Student: The target is FabZ, a 3-hydroxyacyl-[acyl-carrier-protein] dehydratase from Fibrobacterota: MFDIQEIMKNVPHRYPFLLIDRVLDFKENESVTVLKNISINEAQFQGHFPSKPVFPGVYIIENMAQASCFLLAKSSGGIKENSVYYLGKVTKMSFIQPVVPGDQLITSVQIEKVFGDSAAVIARATVDGKLVAKGEMMFGMRKEA

The starting design is a 63-residue minibinder: SREAFYAIMEADYYLELSENMDEEEFDEAMNELYRIFQDYALGGDEEEILEQAAEFVERYLDQ

The predicted pose of the binder on its target:
């Protein structure tokens, strides 16, 4: 289990777009599970639809991407200077249930394949043990900061 | 700044409600919208982001 200070050592994202609160489980070169609390006070819940606040799909993708970046960076021995992992694409992306304020979003990422400076992962997100989103993602690494 | 953000959030809301997209088209749309979101999150030009969001809605959401 890793807290926010350890997360910040392994991913470059910061306020207001750091979307991981805790790392619940980590298996080097294999998988990671993270937690994000979804709160009513977050900026994405302001605006045109105040009566039905729903956590946006692009935020779920970003949460999954940040979990993947933590997994990849922490597995590569923690070398982060001049190195950035980036999401190249998503495939088979599904949003199965709405995610709302009050939910704890639990995101698990598993490495499917690693080839050179690229990695393919499978991501799944749950709330209360029920699947809310899933997708496949391809990441690359860039050595420039 | 708020206009671009809300345009992206609105596009995301309607994309997730879409019932007439196959898997490949949905993936293409989500990838494009995520790129627009990334540009916004990285402090990209708001008028360009608004234009991209409007073009996205026209292309995928039949506005």
């Amino acid at each position: 289990m890793f807290d926010i200070q350890e997360i910040m050592k392994n991913v470059p994202h910061r306020y207001p777009f750091l979307l991981i609160d805790r790392v619940l489980d980590f298996k080097e070169n294999e998988s990671v599970t993270v937690l994000k609390n979804i709160s009513i006070n977050e900026a994405q819940f302001q605006g045109h639809f105040p009566s039905k606040p729903v956590f946006p799909g692009v935020y779920i993708i970003e949460n999954m991407a940040q979990a993947s970046c933590f997994l990849l960076a922490k597995s590569s021995g923690g070398i982060k200077e001049n190195s950035v992992y980036y999401l190249g694409k998503v495939t088979k992306m599904s949003f199965i249930q709405p995610v709302v304020p009050g939910d704890q979003l639990i995101t698990s990422v598993q490495i499917e394949k690693v080839f050179g400076d690229s990695a393919a992962v499978i991501a799944r997100a749950t709330v209360d043990g029920k699947l809310v989103a899933k997708g496949e993602m391809m990441f690359g690494m860039r050595k420039e900061a | 700044s708020r206009e671009a953000f809300y345009a992206i959030m609105e596009a995301d809301y309607y994309l997730e409600l879409s019932e007439n997209m196959d898997e490949e088209e949905f993936d293409e749309a989500m990838n494009e919208l995520y790129r627009i979101f990334q540009d916004y999150a990285l402090g990209g030009d708001e008028e360009e982001i608004l234009e991209q969001a409007a073009e996205f809605v026209e292309r995928y959401l039949d506005q």

How does it sit?

Tutor: All structures here are predictions, and each verdict on binding is computed from the modelled interface rather than measured. On the binder's first helix, Phe5, Tyr6 and Met9 lie against the target around Ala43, Gly47 and Pro56, while Asp12 and Glu16 hydrogen-bond to the target backbone around Gly57. On the second helix, Asp27 and Asn31 bond to the target backbone between Val90 and Met93, and a largely hydrophobic stripe covers the target's Phe95, Ile61, Val58 and Phe17.

Student: What does the substitution A41M do on the binder's second helix?

Tutor: Computed binding goes up, and Met41 is carried forward. Alanine touches only the target's Phe17, whereas methionine also reaches Glu62. Its longer, flexible chain probably fills space that alanine leaves open.

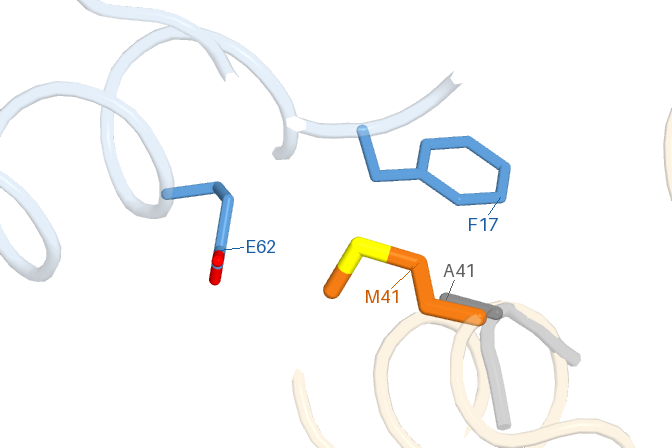
A41M beside target Phe17 and Glu62, with the old side chain gray, the new one orange and target residues blue. Here and below, any dashes link polar atoms that lie close in one sampled model; the text goes by what most predictions agree on, which may be fewer bonds.

Student: How about L33E/M41F?

Tutor: Predicted affinity decreases sharply against the best design so far. Glu33 still meets the target's Val58, but puts a charge against a nonpolar side chain. Phe41 keeps target Phe17 and loses Glu62, and binder Tyr40 leaves Phe17. Either substitution could be responsible, and neither is kept.

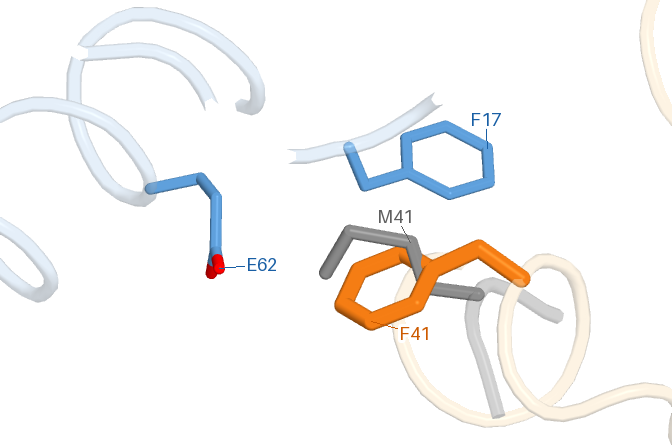
M41F with target Phe17 and Glu62.

Student: And D12V, on the first helix?

Tutor: It is predicted to bind far worse, so Asp12 stays. Valine still rests against the target's Pro56 and Val58, but cannot make aspartate's hydrogen bonds to the backbone of Gly57 and Val58. Backbone NH groups at the start of a helix suit a carboxylate, which likely makes this an anchor.

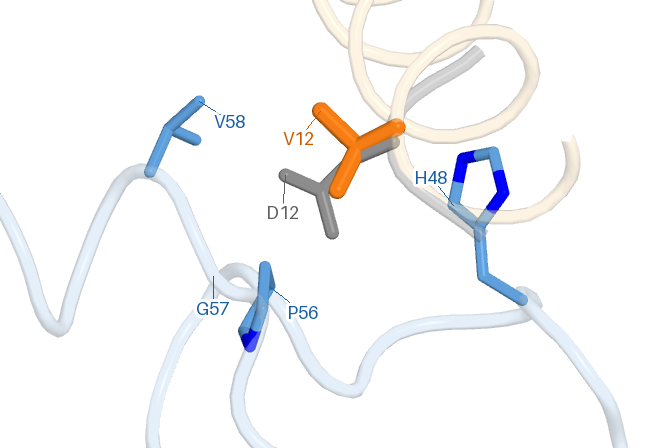
D12V with target His48, Pro56, Gly57 and Val58.

Student: What happens with Y13L/F26L?

Tutor: Computed binding goes down a long way, and both are discarded. Tyr13 touches the target's Phe49, while Leu13 finds no stable partner. Leu26 gives up target Phe95 and only grazes Met93. The binder also shifts, pulling its Phe5 off the target. The rings may help seat it, though this step cannot separate their roles.

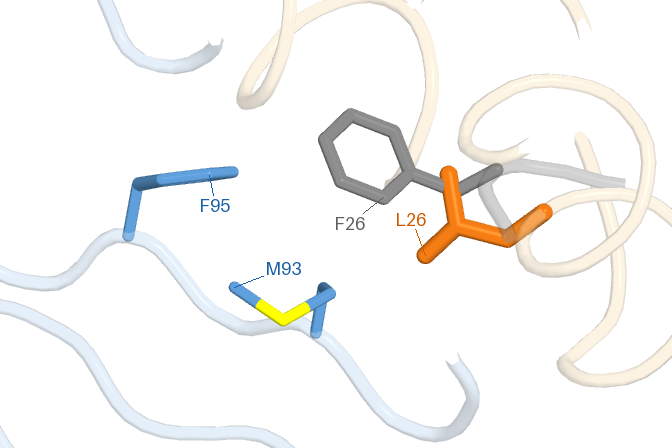
F26L with target Met93 and Phe95.

Student: What about F26V alone?

Tutor: That is predicted to be harmful, so Phe26 remains. Like leucine, valine loses the target's Phe95 and hardly reaches Met93. This suggests that the position needs the reach and flat surface of an aromatic ring.

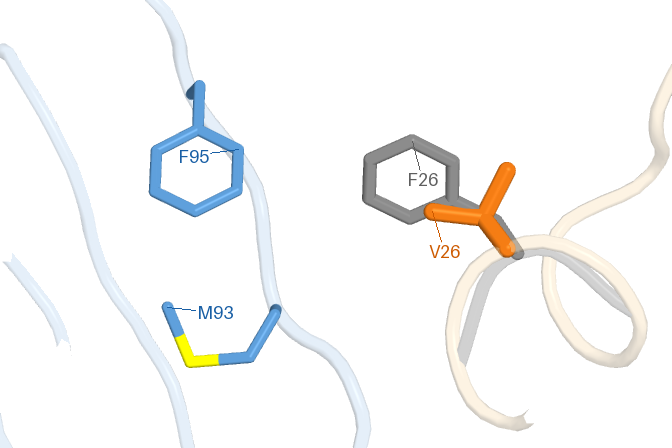
F26V with target Met93 and Phe95.

Student: How does F5L/M9V fare?

Tutor: Predicted affinity increases, and both join Met41 in the best design so far. Leu5 keeps the target's Ala43 and Tyr59 but loses Gln44; Val9 keeps Pro56 but loses His48 and Tyr59. Meanwhile binder Arg2, Tyr6 and Asp12 pick up target Ala43, Gln46 and Gly57, respectively. Smaller hydrophobic side chains may let the first helix settle better, but neither can be credited alone.

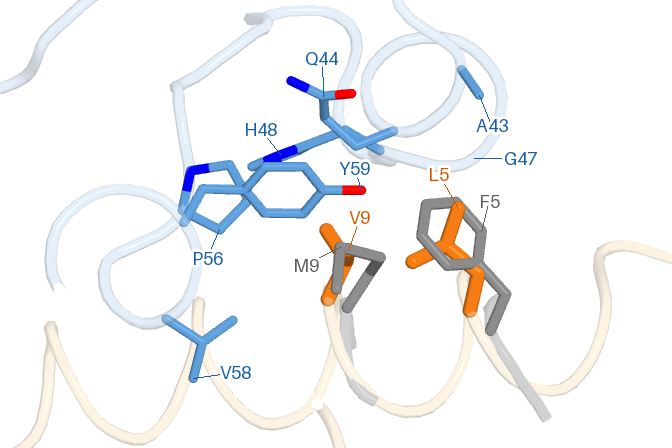
F5L/M9V with target Ala43, Gln44, His48, Pro56 and Tyr59.

Student: What does E28D do?

Tutor: It is predicted to be harmless, with no real gain, so Glu28 stays. Neither acid makes a lasting contact with the target from this spot on the second helix.

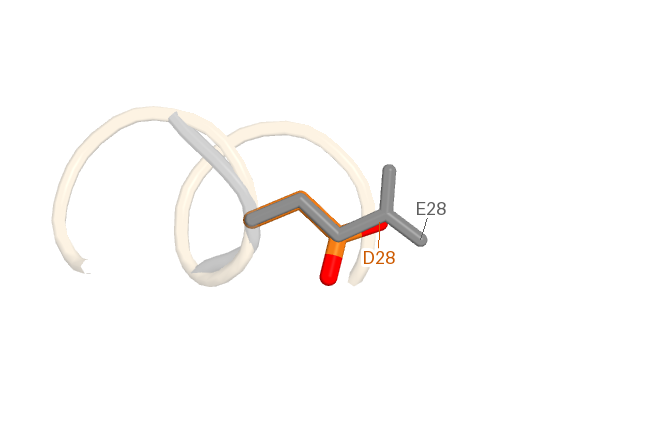
E28D, with no target residue near enough to be drawn.

Student: And R2N/D12E?

Tutor: The pair is predicted to bind worse and is set aside. Asn2, in the binder's opening loop, loses the target's Ala43 and only brushes Gln46. Glu12 still bonds to the backbone of target Gly57, but loses the bond to Val58 and the contact with Pro56. Glutamate may be too long here, although the loop change could also contribute.

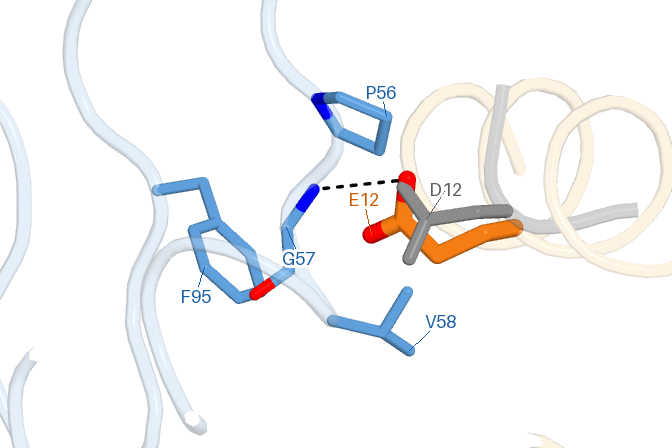
D12E with target Pro56, Gly57, Val58 and Phe95.

Student: What comes of Y6D/N31T?

Tutor: Computed binding goes down, and neither is retained. Tyr6 lies against the target's Gln46 and Gly47, whereas Asp6 scarcely reaches Gly47. Thr31 preserves asparagine's contact with target Lys89 and its bond to the Val90 backbone. The missing ring is therefore the likelier cause, though it is not isolated.

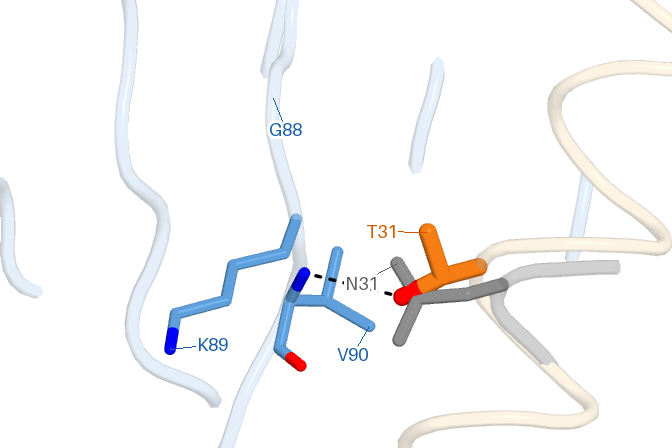
N31T with target Gly88, Lys89 and Val90.

Student: How about M30P/L33Q, on the second helix?

Tutor: This step is predicted to be very harmful and is dropped. Position 30 trades the target's Phe95 for Met93, and Gln33 sets a polar amide against Val58. Binder Asp12 also loses its bond to the Val58 backbone. Proline probably distorts the helix, but glutamine may share the blame.

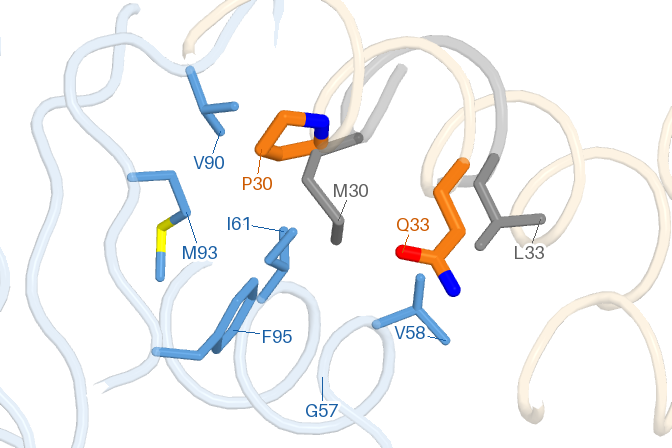
M30P/L33Q with target Gly57, Val58, Met93 and Phe95.

Student: And M30W?

Tutor: Predicted affinity is about the same, so Met30 stays. Tryptophan keeps the target's Phe95 and adds Gly57, Val58 and Ile61. However, binder Glu23 leaves target Lys92, binder Phe26 leaves Phe95, and binder Asp27 loses its bond to the Met93 backbone. The gains and losses may cancel.

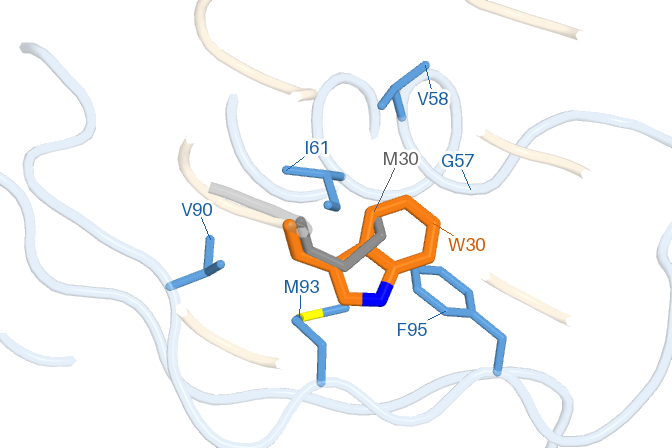
M30W with target Gly57, Val58, Ile61 and Phe95.

Student: What does F26L/Y34I do?

Tutor: Predicted affinity decreases, and both rings stay. Leu26 again loses the target's Phe95. Ile34 touches target Val58 and Ile61, but gives up tyrosine's contact with Leu87 and its hydrogen bond to Glu62. Binder Gln38 bonds to Glu62 instead, apparently without making up for the combined losses.

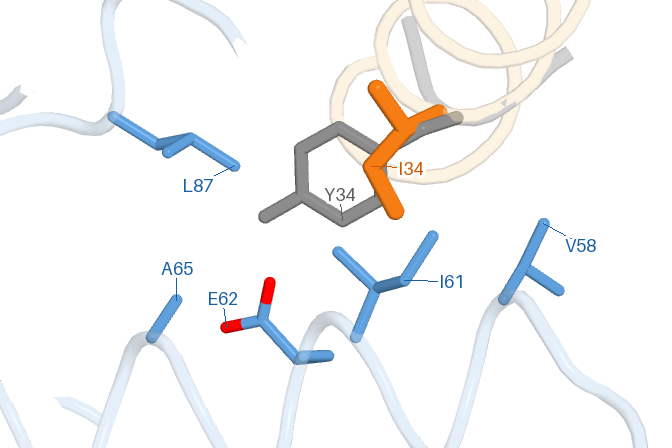
Y34I with target Val58, Ile61, Glu62 and Leu87.

Student: What about F37Y?

Tutor: It is predicted to bind worse, so Phe37 is kept. Both rings touch the target's Val58 and Tyr59, but tyrosine exchanges Phe17 for Glu62. The added hydroxyl seems to fit poorly in this mostly nonpolar patch.

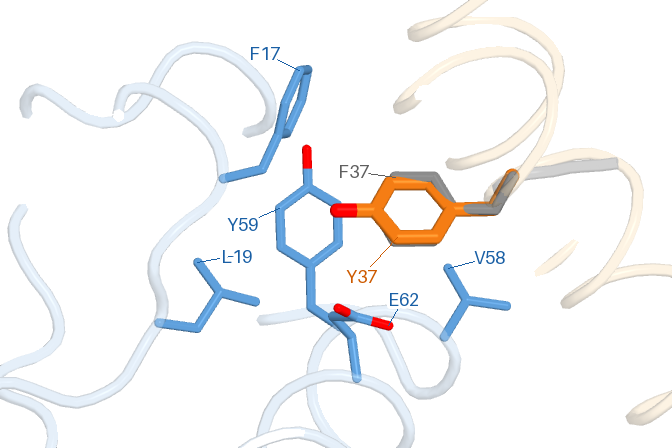
F37Y with target Phe17, Val58, Tyr59 and Glu62.

Student: How does R2M/V9E turn out?

Tutor: Computed binding goes down, and the pair is left behind. Met2 touches the target's Ala43 just as arginine does. Glu9 moves from target Pro56 to Gln44, and binder Leu5 loses Ala43. Removing the hydrophobic partner of Pro56 is a plausible cause, though Met2 cannot be cleared.

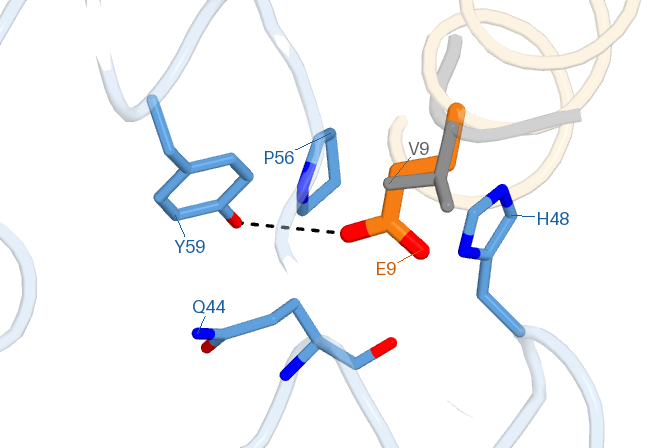
V9E with target Gln44, His48, Pro56 and Tyr59.

Student: And Y34F/F37I?

Tutor: Together they are predicted to be harmful, so neither is adopted. Phe34 retains the target's Ile61, Glu62 and Leu87, but has no hydroxyl to bond with Glu62. Ile37 keeps only target Val58, losing Phe17 and Tyr59. Either the lost bond or the lost aromatic packing could account for it.

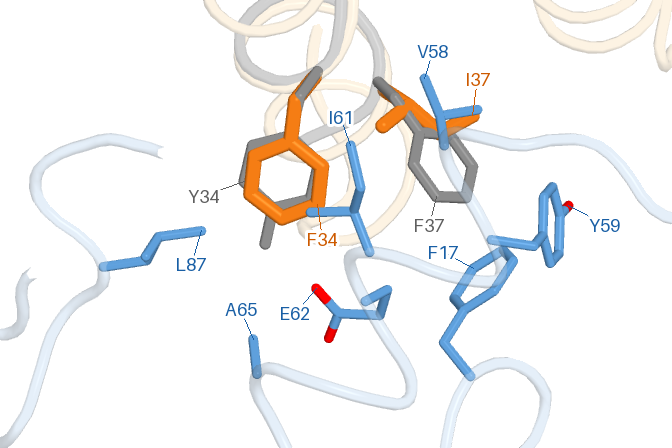
Y34F/F37I with target Phe17, Val58, Tyr59, Ile61, Glu62 and Leu87.

Student: What happens with L5V/Y34R?

Tutor: Predicted affinity decreases, leaving the best design so far in place. Val5 loses the target's Ala43 and only skims Tyr59. Arg34 bonds to the backbone of target Leu87 and Gly88 but leaves Ile61 and Glu62, and binder Phe37 loses Phe17. The new bonds apparently do not repay what the pair gives up.

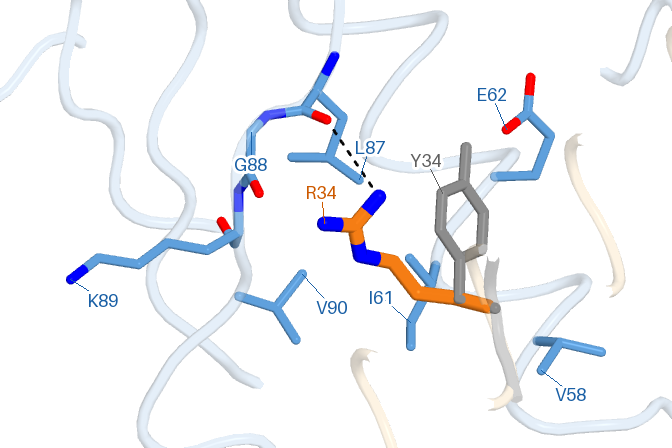
Y34R with target Ile61, Glu62, Leu87 and Gly88.

Student: What does E10R do?

Tutor: Computed binding holds about level, and Glu10 remains. Glutamate has no stable target contact and arginine only grazes the target's Phe49, so this first-helix position is probably too peripheral for its charge to matter.

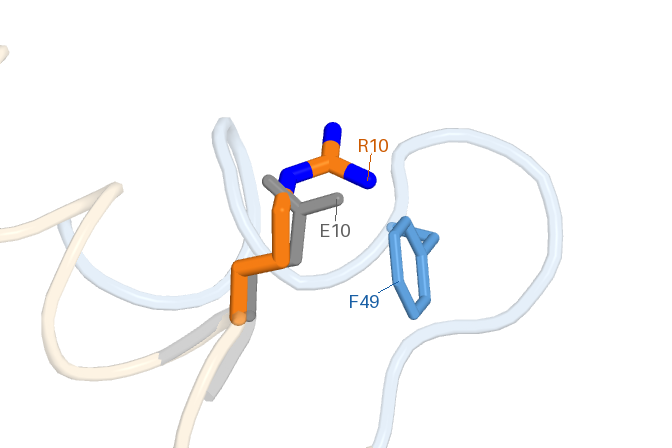
E10R with target Phe49.

Student: And E16Q/M30W?

Tutor: It is predicted to bind about equally well and is not carried forward. Gln16 keeps the target's Phe95 while its backbone hydrogen bond switches from Gly57 to Phe55. Trp30 again adds target Gly57, Val58 and Ile61, and binder Asp12 loses its packing against Val58. Broader contact at one position need not improve the whole interface.

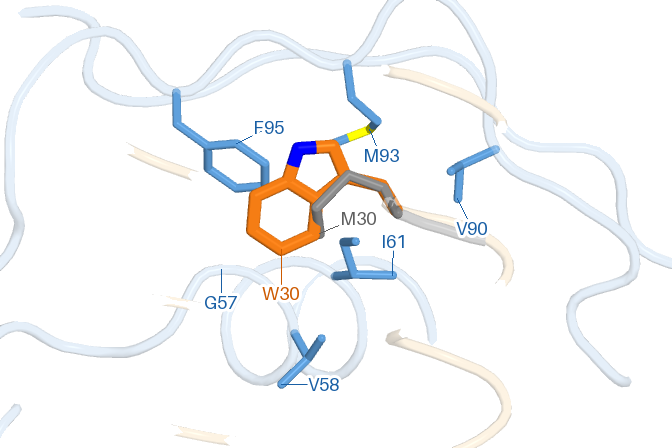
M30W with target Gly57, Val58, Ile61 and Phe95.

Student: Which design comes out best overall?

Tutor: The one carrying F5L/M9V/A41M, which is predicted to bind better than the start and has a confidently modelled interface: SREALYAIVEADYYLELSENMDEEEFDEAMNELYRIFQDYMLGGDEEEILEQAAEFVERYLDQ

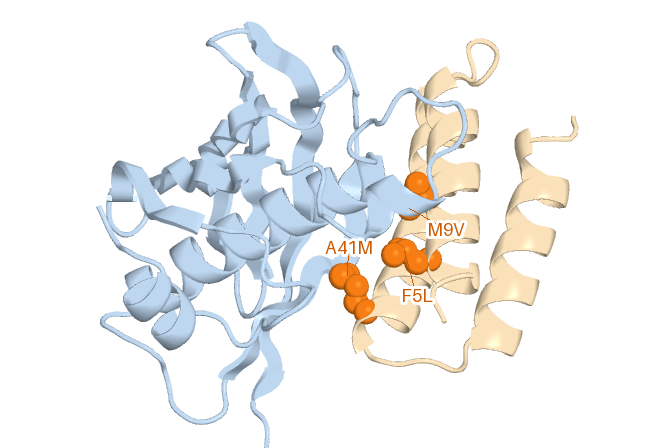
The final complex, with the target pale blue, the binder pale orange and the side chains of F5L/M9V/A41M as orange spheres.

Student: So what does this target want from a binder?

Tutor: The predictions favor a polar anchor surrounded by fitted hydrophobic side chains. Single substitutions give the clearest evidence: binder Asp12 for the target backbone at Gly57 and Val58, Phe26 for target Phe95, Phe37 for target Phe17, Val58 and Tyr59, and Met41 for reaching target Phe17 and Glu62.

Paired substitutions suggest, less firmly, that the binder needs compact hydrophobic residues such as Leu5 and Val9, aromatic rings at 6 and 13, a nonpolar Leu33 against target Val58, and Tyr34 to both pack and hydrogen-bond at target Glu62. Binder positions 10 and 28 tolerate the changes tried, and 30 accepts methionine or tryptophan.

The predictions argue against removing the carboxylate at 12, shrinking Phe26 or adding a hydroxyl at 37. With the same caution about pairs, they also disfavor a longer acid at 12, polar or charged side chains at 9 and 33, and proline within the second helix.